Edits to a nanobody against a LuxR family regulator

The target is a LuxR family transcriptional regulator from Chloroflexota.

Target sequence: MHEGQLSPRERDVARLVAGGMTNAEIARLLGLSASTVKHYVGSAIRKAGVSNRVALAIRLRSEESGFLTHCD

Starting nanobody, numbered sequentially along the chain: QVQLVESGGGLVQAGGSLRLSCAASGFTYFPLVMGWYRQAPGKQRELVAAILLSGSTEYADFVKGRFTISRGNAKNTVYLQMNSLSVEDTAVYYCATATYPIARSGSGFYWGQGTQVTVSS

Computed backbone of the complex, before any changes:
Amino acid sequence: MHEGQLSPRERDVARLVAGGMTNAEIARLLGLSASTVKHYVGSAIRKAGVSNRVALAIRLRSEESGFLTHCD
Amino acid sequence: QVQLVESGGGLVQAGGSLRLSCAASGFTYFPLVMGWYRQAPGKQRELVAAILLSGSTEYADFVKGRFTISRGNAKNTVYLQMNSLSVEDTAVYYCATATYPIARSGSGFYWGQGTQVTVSS
Repeated sequence: MHEGQLSPRERDVARLVAGGMTNAEIARLLGLSASTVKHYVGSAIRKAGVSNRVALAIRLRSEESGFLTHCD
Repeated sequence: QVQLVESGGGLVQAGGSLRLSCAASGFTYFPLVMGWYRQAPGKQRELVAAILLSGSTEYADFVKGRFTISRGNAKNTVYLQMNSLSVEDTAVYYCATATYPIARSGSGFYWGQGTQVTVSS
């Protein structure tokens, strides 16, 4: 599968990863199984064209810089 | 100071409806998720509904279409419309949110004080 846009759910899960949460924490927050969260994270990694969850988090933070323009 | 303020709880008869509200303030970053969790006496706290930054929602299986989570335009307010309430829905309902953590302190996960919902038969 070629690099493509993350689905809304994949992007939301990737944001939580970029927020520093573990798969177990995400699963508890969203009422999902750990395997379901692992699937979303794996899909997000593939679609983003990065090698692992750390790289996913870095990529997401750079793409989401608009959330950080609230300079307080 | 991060602050979550719940409102809308109370006493209602079975079959009735309530609308809970939660207002979040004091964040540097937009909430990545906002949600409602509940704790009945002697039970563990459990997810009721969550809404993510994209607008995607999650509901616990026991909700079965009776509850609807929604978010205000400013993305810092969340509502829970609860219809067809039963005695089993009696619990303290907590608003919770997650955001990017501030570097020196754990997760960016925050809880409100809770609002009591009591359903009488």

All structures and outcomes described here are computed predictions, and none has been checked by experiment.

Under S107T, the predicted affinity of the binder stays about level. Neither serine nor threonine at this CDR3 position makes lasting contact with the target, which probably explains the indifference. The starting design remains the running best.

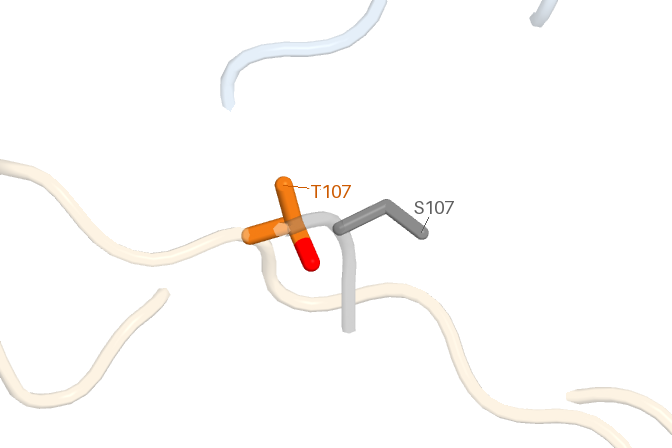
The S107T site, with no target residue near enough to draw; close-ups show old side chains in gray, new ones in orange and target residues in blue. The close-ups each come from a single predicted structure, whose polar contacts are dashed; the discussion ignores those that don't recur across predictions.

The F30L+L52Y+T57K variant should bind less tightly than the running best. Beforehand, binder F30 in CDR1 rests on target H70, while in CDR2, L52 lies against target D12 and L30 and the T57 backbone hydrogen-bonds to target R9. The variant cannot be placed reliably. Tyrosine may crowd its site, or lysine may repel target R9, but the effects are not separable.

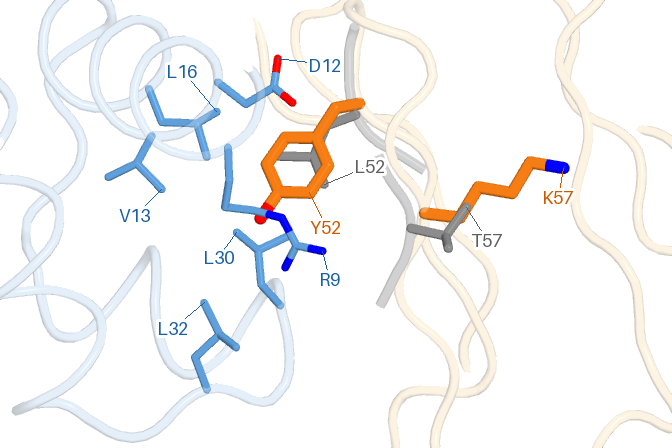
L52Y and T57K, with target R9, D12, L16 and L30.

In the L53D+S105F+F109I variant, the modelled interaction is strengthened. In CDR2, L53 lies against target R15 and F67, whereas D53 forms a salt bridge with that arginine, matching its charge. In CDR3, I109 keeps the contact of F109 with target L29 and adds target E25; position 105 makes no stable contact with either side chain. Binder CDR1 also engages the target's C-terminal loop: T28 and F30 form main-chain hydrogen bonds with target C71 and T69, respectively, and binder Y29 reaches target H70. Binder L32 and Y100 lose target R15 and A18, respectively, and the binder S54 backbone releases target D12. The salt bridge plausibly helps, although no edit is isolated. All three carry forward.

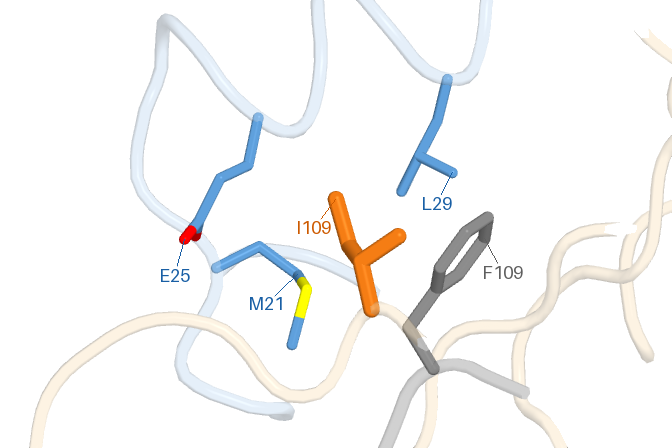
F109I, with target M21, E25 and L29.

For E58D, the prediction is that binding is down. This CDR2 residue retains its salt bridge to target R9, and binder Y100 and I109 gain target A18 and M21, but the new CDR1 contacts with target T69, H70 and C71 disappear. The shorter acid may shift the binder as it reaches for the arginine.

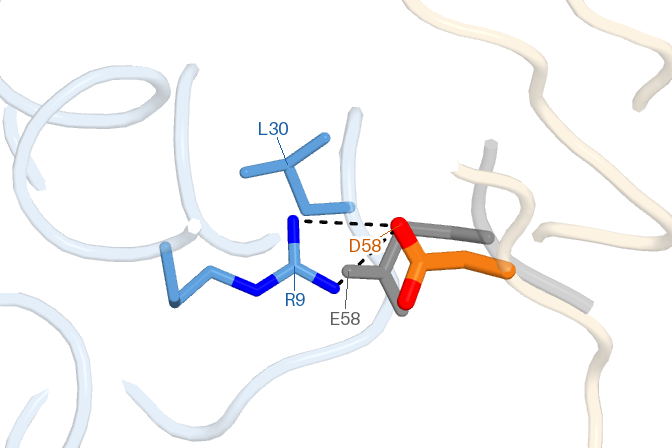
E58D, with target R9 and L30.

Bearing Y29V+A103P+G108Y, the binder is expected to bind far less strongly. Binder Y29 lies along target L68, T69 and H70, while A103 and G108 in CDR3 have no persistent partners. No dependable arrangement emerges for the variant. Valine may cover too little of the target loop, or adding proline and removing glycine may distort CDR3.

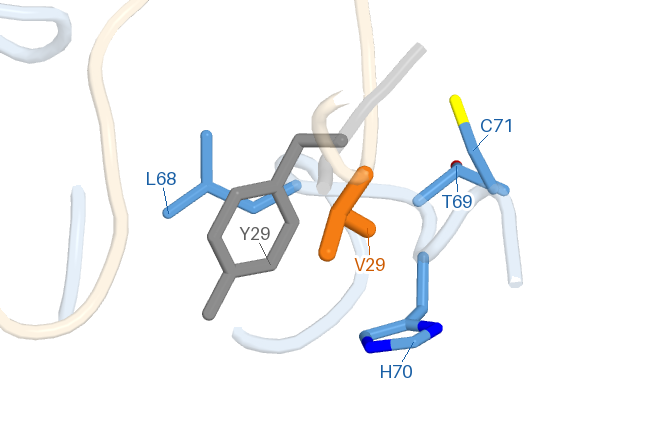
Y29V, overlaid on the earlier design's pose, with target L68, T69, H70 and C71.

Under T28Y+L52F+E58D, computed affinity moves sharply downward. In the running best, binder T28 pairs its backbone with target C71, binder L52 fits among target D12, L16 and L30, and binder E58 bridges to target R9. The new contacts are uncertain. E58D is already unfavorable alone, and the larger drop suggests a further cost from one or both aromatic replacements.

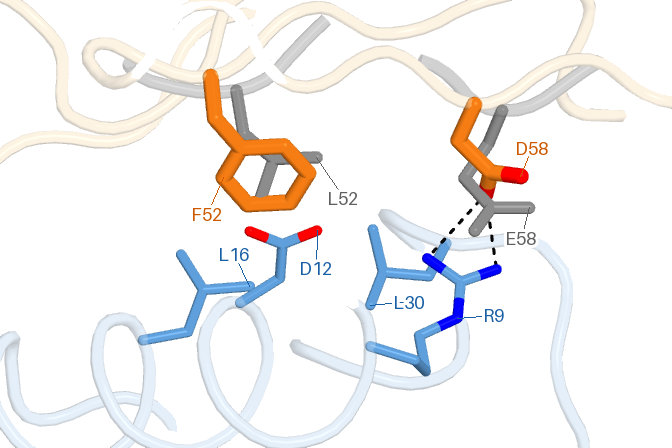
L52F and E58D, with target R9, D12, L16 and L30.

The L32D variant should bind much less tightly than the running best. Binder L32, in CDR1, sits against the hydrophobic target residues L16 and F67. Although the variant's position is unresolved, a likely reason is that aspartate removes this packing and brings a charge to a surface that cannot replace its surrounding water.

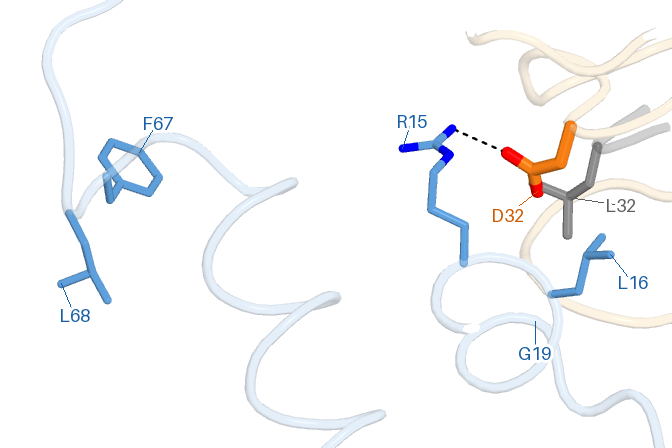
L32D, with target R15, L16, G19, F67 and L68.

In the T28Y+Y100Q+G108W variant, the predicted interaction is greatly weakened. Binder Y100, in CDR3, spans target G19, R61 and L68; binder T28 holds target C71 through its backbone, and binder G108 has no regular partner. Glutamine lacks tyrosine's broad ring and tryptophan may restrict the loop, but with no trustworthy model of the complex, the cause stays open.

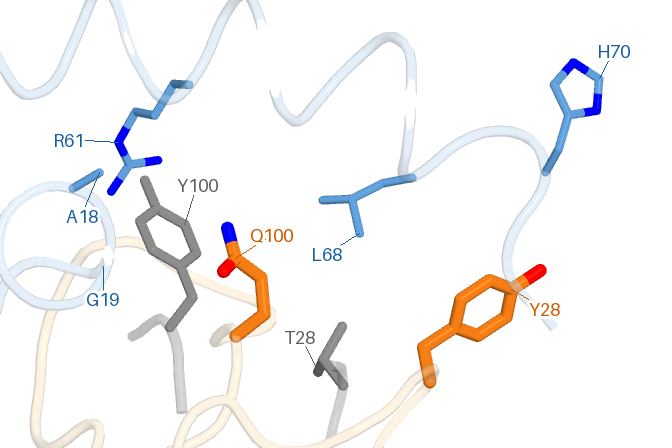
Y100Q and T28Y, with target G19, R61, L68 and H70.

The computed call for A98F is that binding is steeply down. Binder A98, in CDR3, tucks its methyl group against target M21. The phenylalanine variant finds no convincing placement, which suggests that there is too little room here for a ring.

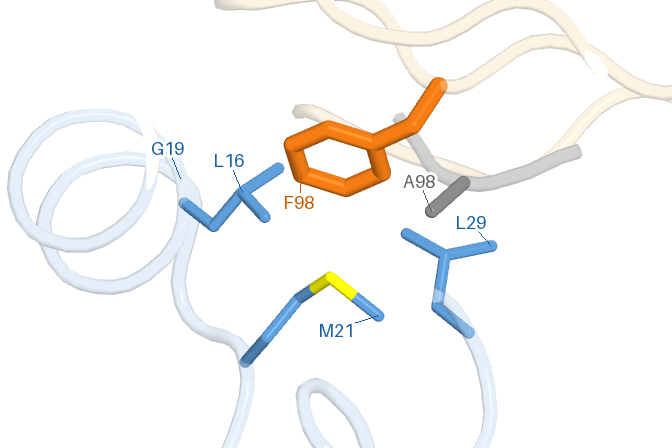
A98F, with target L16, G19, M21 and L29.

Bearing F30M+A50I+S107Y, the binder is predicted to bind much less strongly. Binder F30 lies along target T69, H70 and C71 and shares a backbone hydrogen bond with the threonine. Binder A50, in CDR2, only grazes target L29, as binder S107 does target E25. The variant's contacts cannot be assigned; losing the ring and crowding either small site are both possible causes.

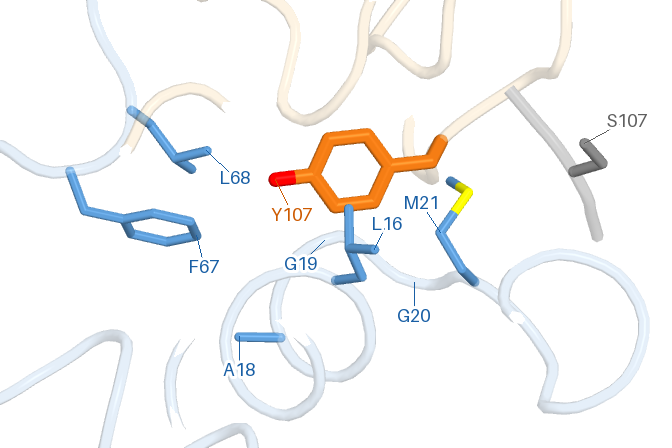
S107Y, overlaid on the earlier design's pose, with target L16, G19, M21, F67 and L68.

Under P101I, modelled affinity moves upward. In CDR3, P101 merely brushes target G19 and M21, whereas I101 packs against the methionine and forms a main-chain hydrogen bond with the glycine. Proline lacks an amide hydrogen and constrains the backbone, so its replacement probably permits this pairing while adding hydrophobic contact. The edit joins the running best.

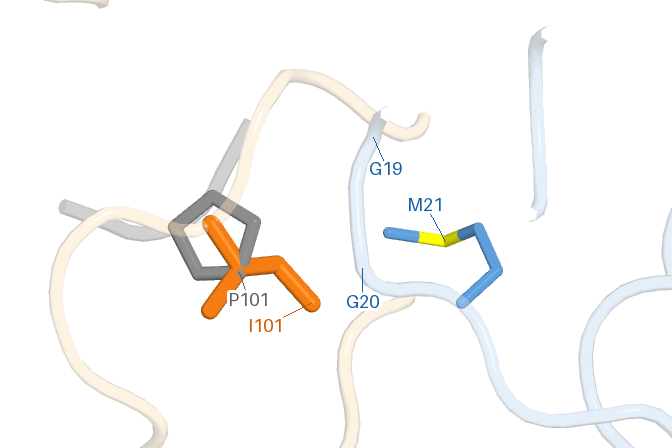
P101I, with target G19, G20 and M21.

The S107D variant should bind about as well as the running best. Binder S107 skims target E25; aspartate gains a salt bridge to target R28 but sits close to the like charge of that glutamate. Binder A98 also picks up target L29. Attraction and repulsion may roughly cancel, and the edit is not kept.

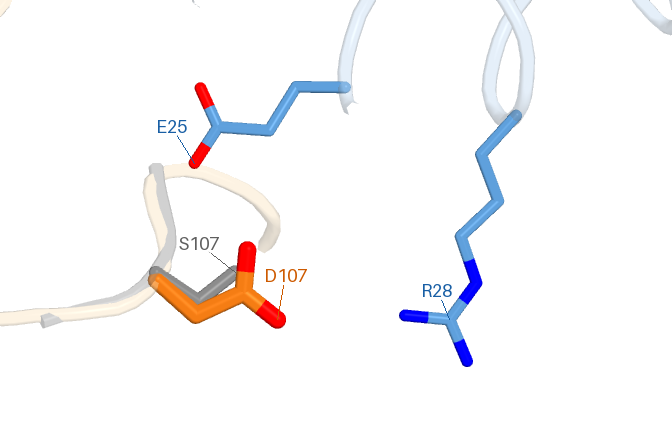
S107D, with target E25 and R28.

In the L32Y+V33L+Y100R variant, the computed interaction is much weakened. Binder position 32 trades target L16 and F67 for contact with target G19 and a hydrogen bond to target E64. Binder R100 forms a salt bridge with the same glutamate, giving up tyrosine's packing on target G19, R61 and L68. Binder L33, like valine, contacts target L16 and L29. CDR1 loses its backbone bonds and its Y29 contact with target L68. The new polar pairs apparently do not repay these losses.

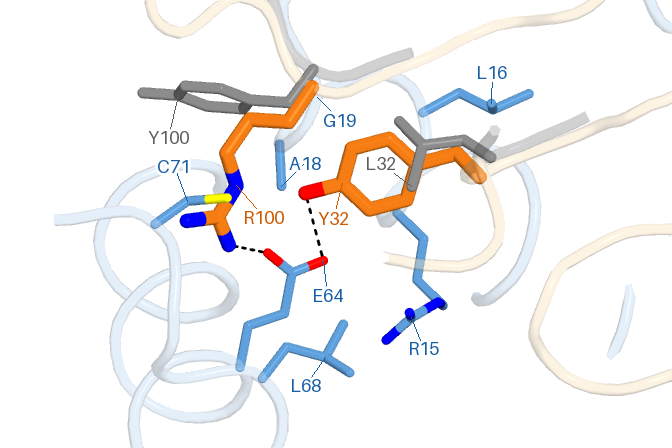
L32Y and Y100R, with target L16, G19, E64 and L68.

For T28R+D53L+S107R, predicted binding is far down. Restoring leucine at binder position 53 replaces the salt bridge to target R15 with simple packing. The arginine at binder position 28 loses the backbone bond to target C71 and scarcely reaches target T69, while that at 107 finds no lasting partner. Binder Y29 also loses target H70, and binder F30 its bond to target T69. The result fits a useful role for binder D53 without isolating it.

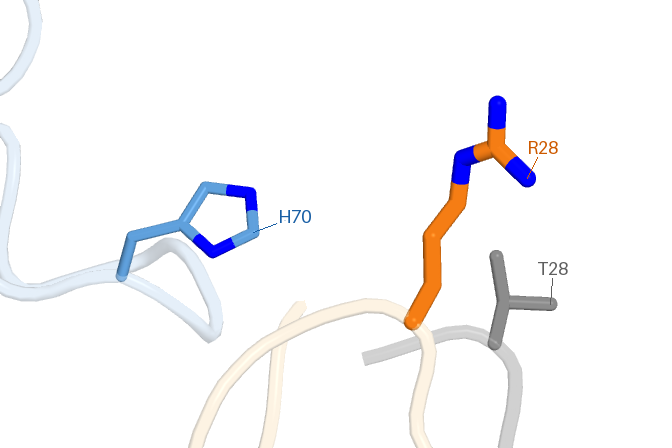
T28R, with target H70.

Bearing F30V+L52W+G108Q, the binder is expected to bind far more weakly. In the running best, binder F30 lines target T69 to C71, binder L52 meets target D12, L16 and L30, and the binder G108 backbone now hydrogen-bonds to target E25. The variant has no reliable geometry. Every aromatic tried at position 52 accompanies a loss, suggesting limited space, though always alongside other edits.

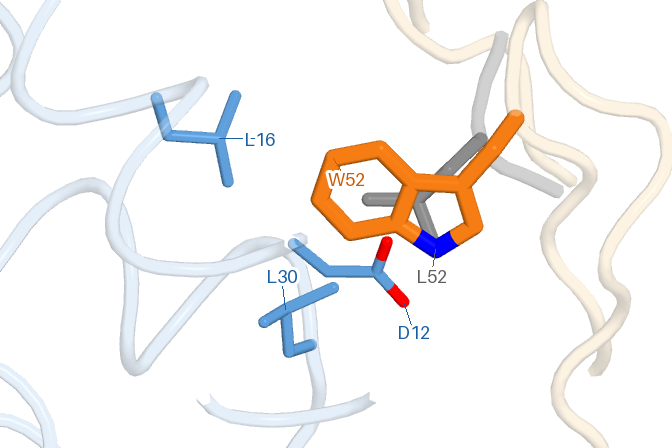
L52W, with target D12, L16 and L30.

Under A50V, predicted affinity falls steeply. Alanine lightly contacts target L29, whereas valine presses against target L30. Binder Y100 gains target A18, but binder L32 loses target F67, binder L52 loses target L16, and binder S56 loses a hydrogen bond to target D12. The branched side chain may act as a wedge, consistent with the loss in the variant containing A50I.

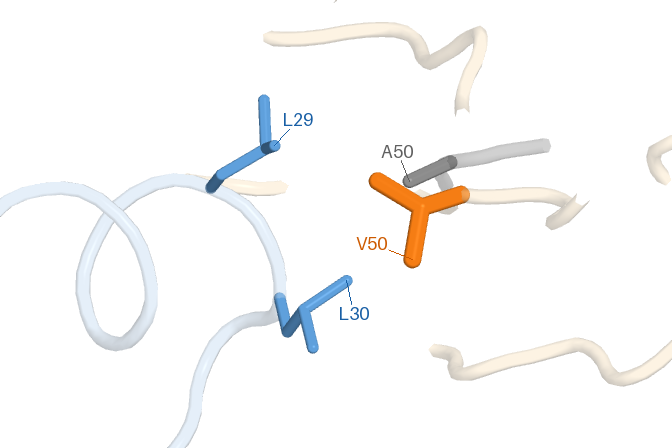
A50V, with target L29 and L30.

The Y29D+F30M+I101R variant should bind less tightly than the running best. Binder Y29 and F30 together cover target L68 to C71, but neither replacement holds a contact. Binder R101 only skirts target G19, G20 and R61, lacking isoleucine's backbone bond and packing. Binder T28, L32 and L52 also lose target C71, F67 and L16, respectively. Both CDR1 and CDR3 may contribute to the decline.

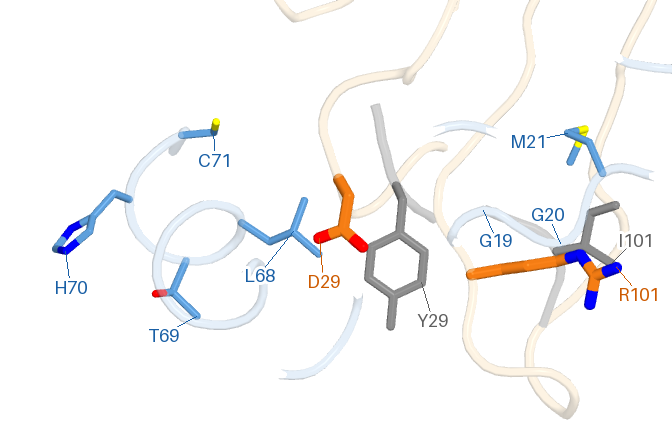
I101R and Y29D, with target G19 to M21 and L68 to C71.

The best design overall carries L53D+P101I+S105F+F109I. It is predicted to bind far better than the starting nanobody, with moderate confidence in the modelled interface.

Final sequence: QVQLVESGGGLVQAGGSLRLSCAASGFTYFPLVMGWYRQAPGKQRELVAAILDSGSTEYADFVKGRFTISRGNAKNTVYLQMNSLSVEDTAVYYCATATYIIARFGSGIYWGQGTQVTVSS

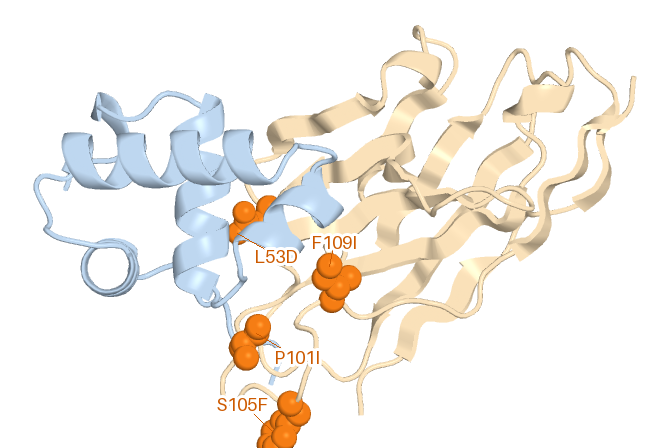
The whole final complex, with the target in pale blue, the binder in pale orange and side chains that differ from the start as orange spheres.

The predictions favor a binder that covers the target's leucines L16, L29 and L30 with aliphatic side chains, supplied by binder L32, V33, L47, L52 and I109. Beside this patch, they favor binder D53 and the longer acid E58 opposite target R15 and R9, with binder S54 and S56 hydrogen-bonding to target D12. In CDR1, aromatic Y29 and F30 and backbone pairing at positions 28 and 30 hold the target's C-terminal loop. In CDR3, Y100 provides broad packing, and I101 offers a backbone partner for target G19 and a hydrophobic side chain for target M21.

Single edits argue against enlarging binder A50 or A98, placing an acid at position 32, shortening E58 or keeping proline at 101. Combined edits argue, less directly, against aromatics at binder position 52, replacing G108, or removing the rings at 29, 30 and 100. Binder position 107 tolerates threonine or aspartate, with no predicted gain.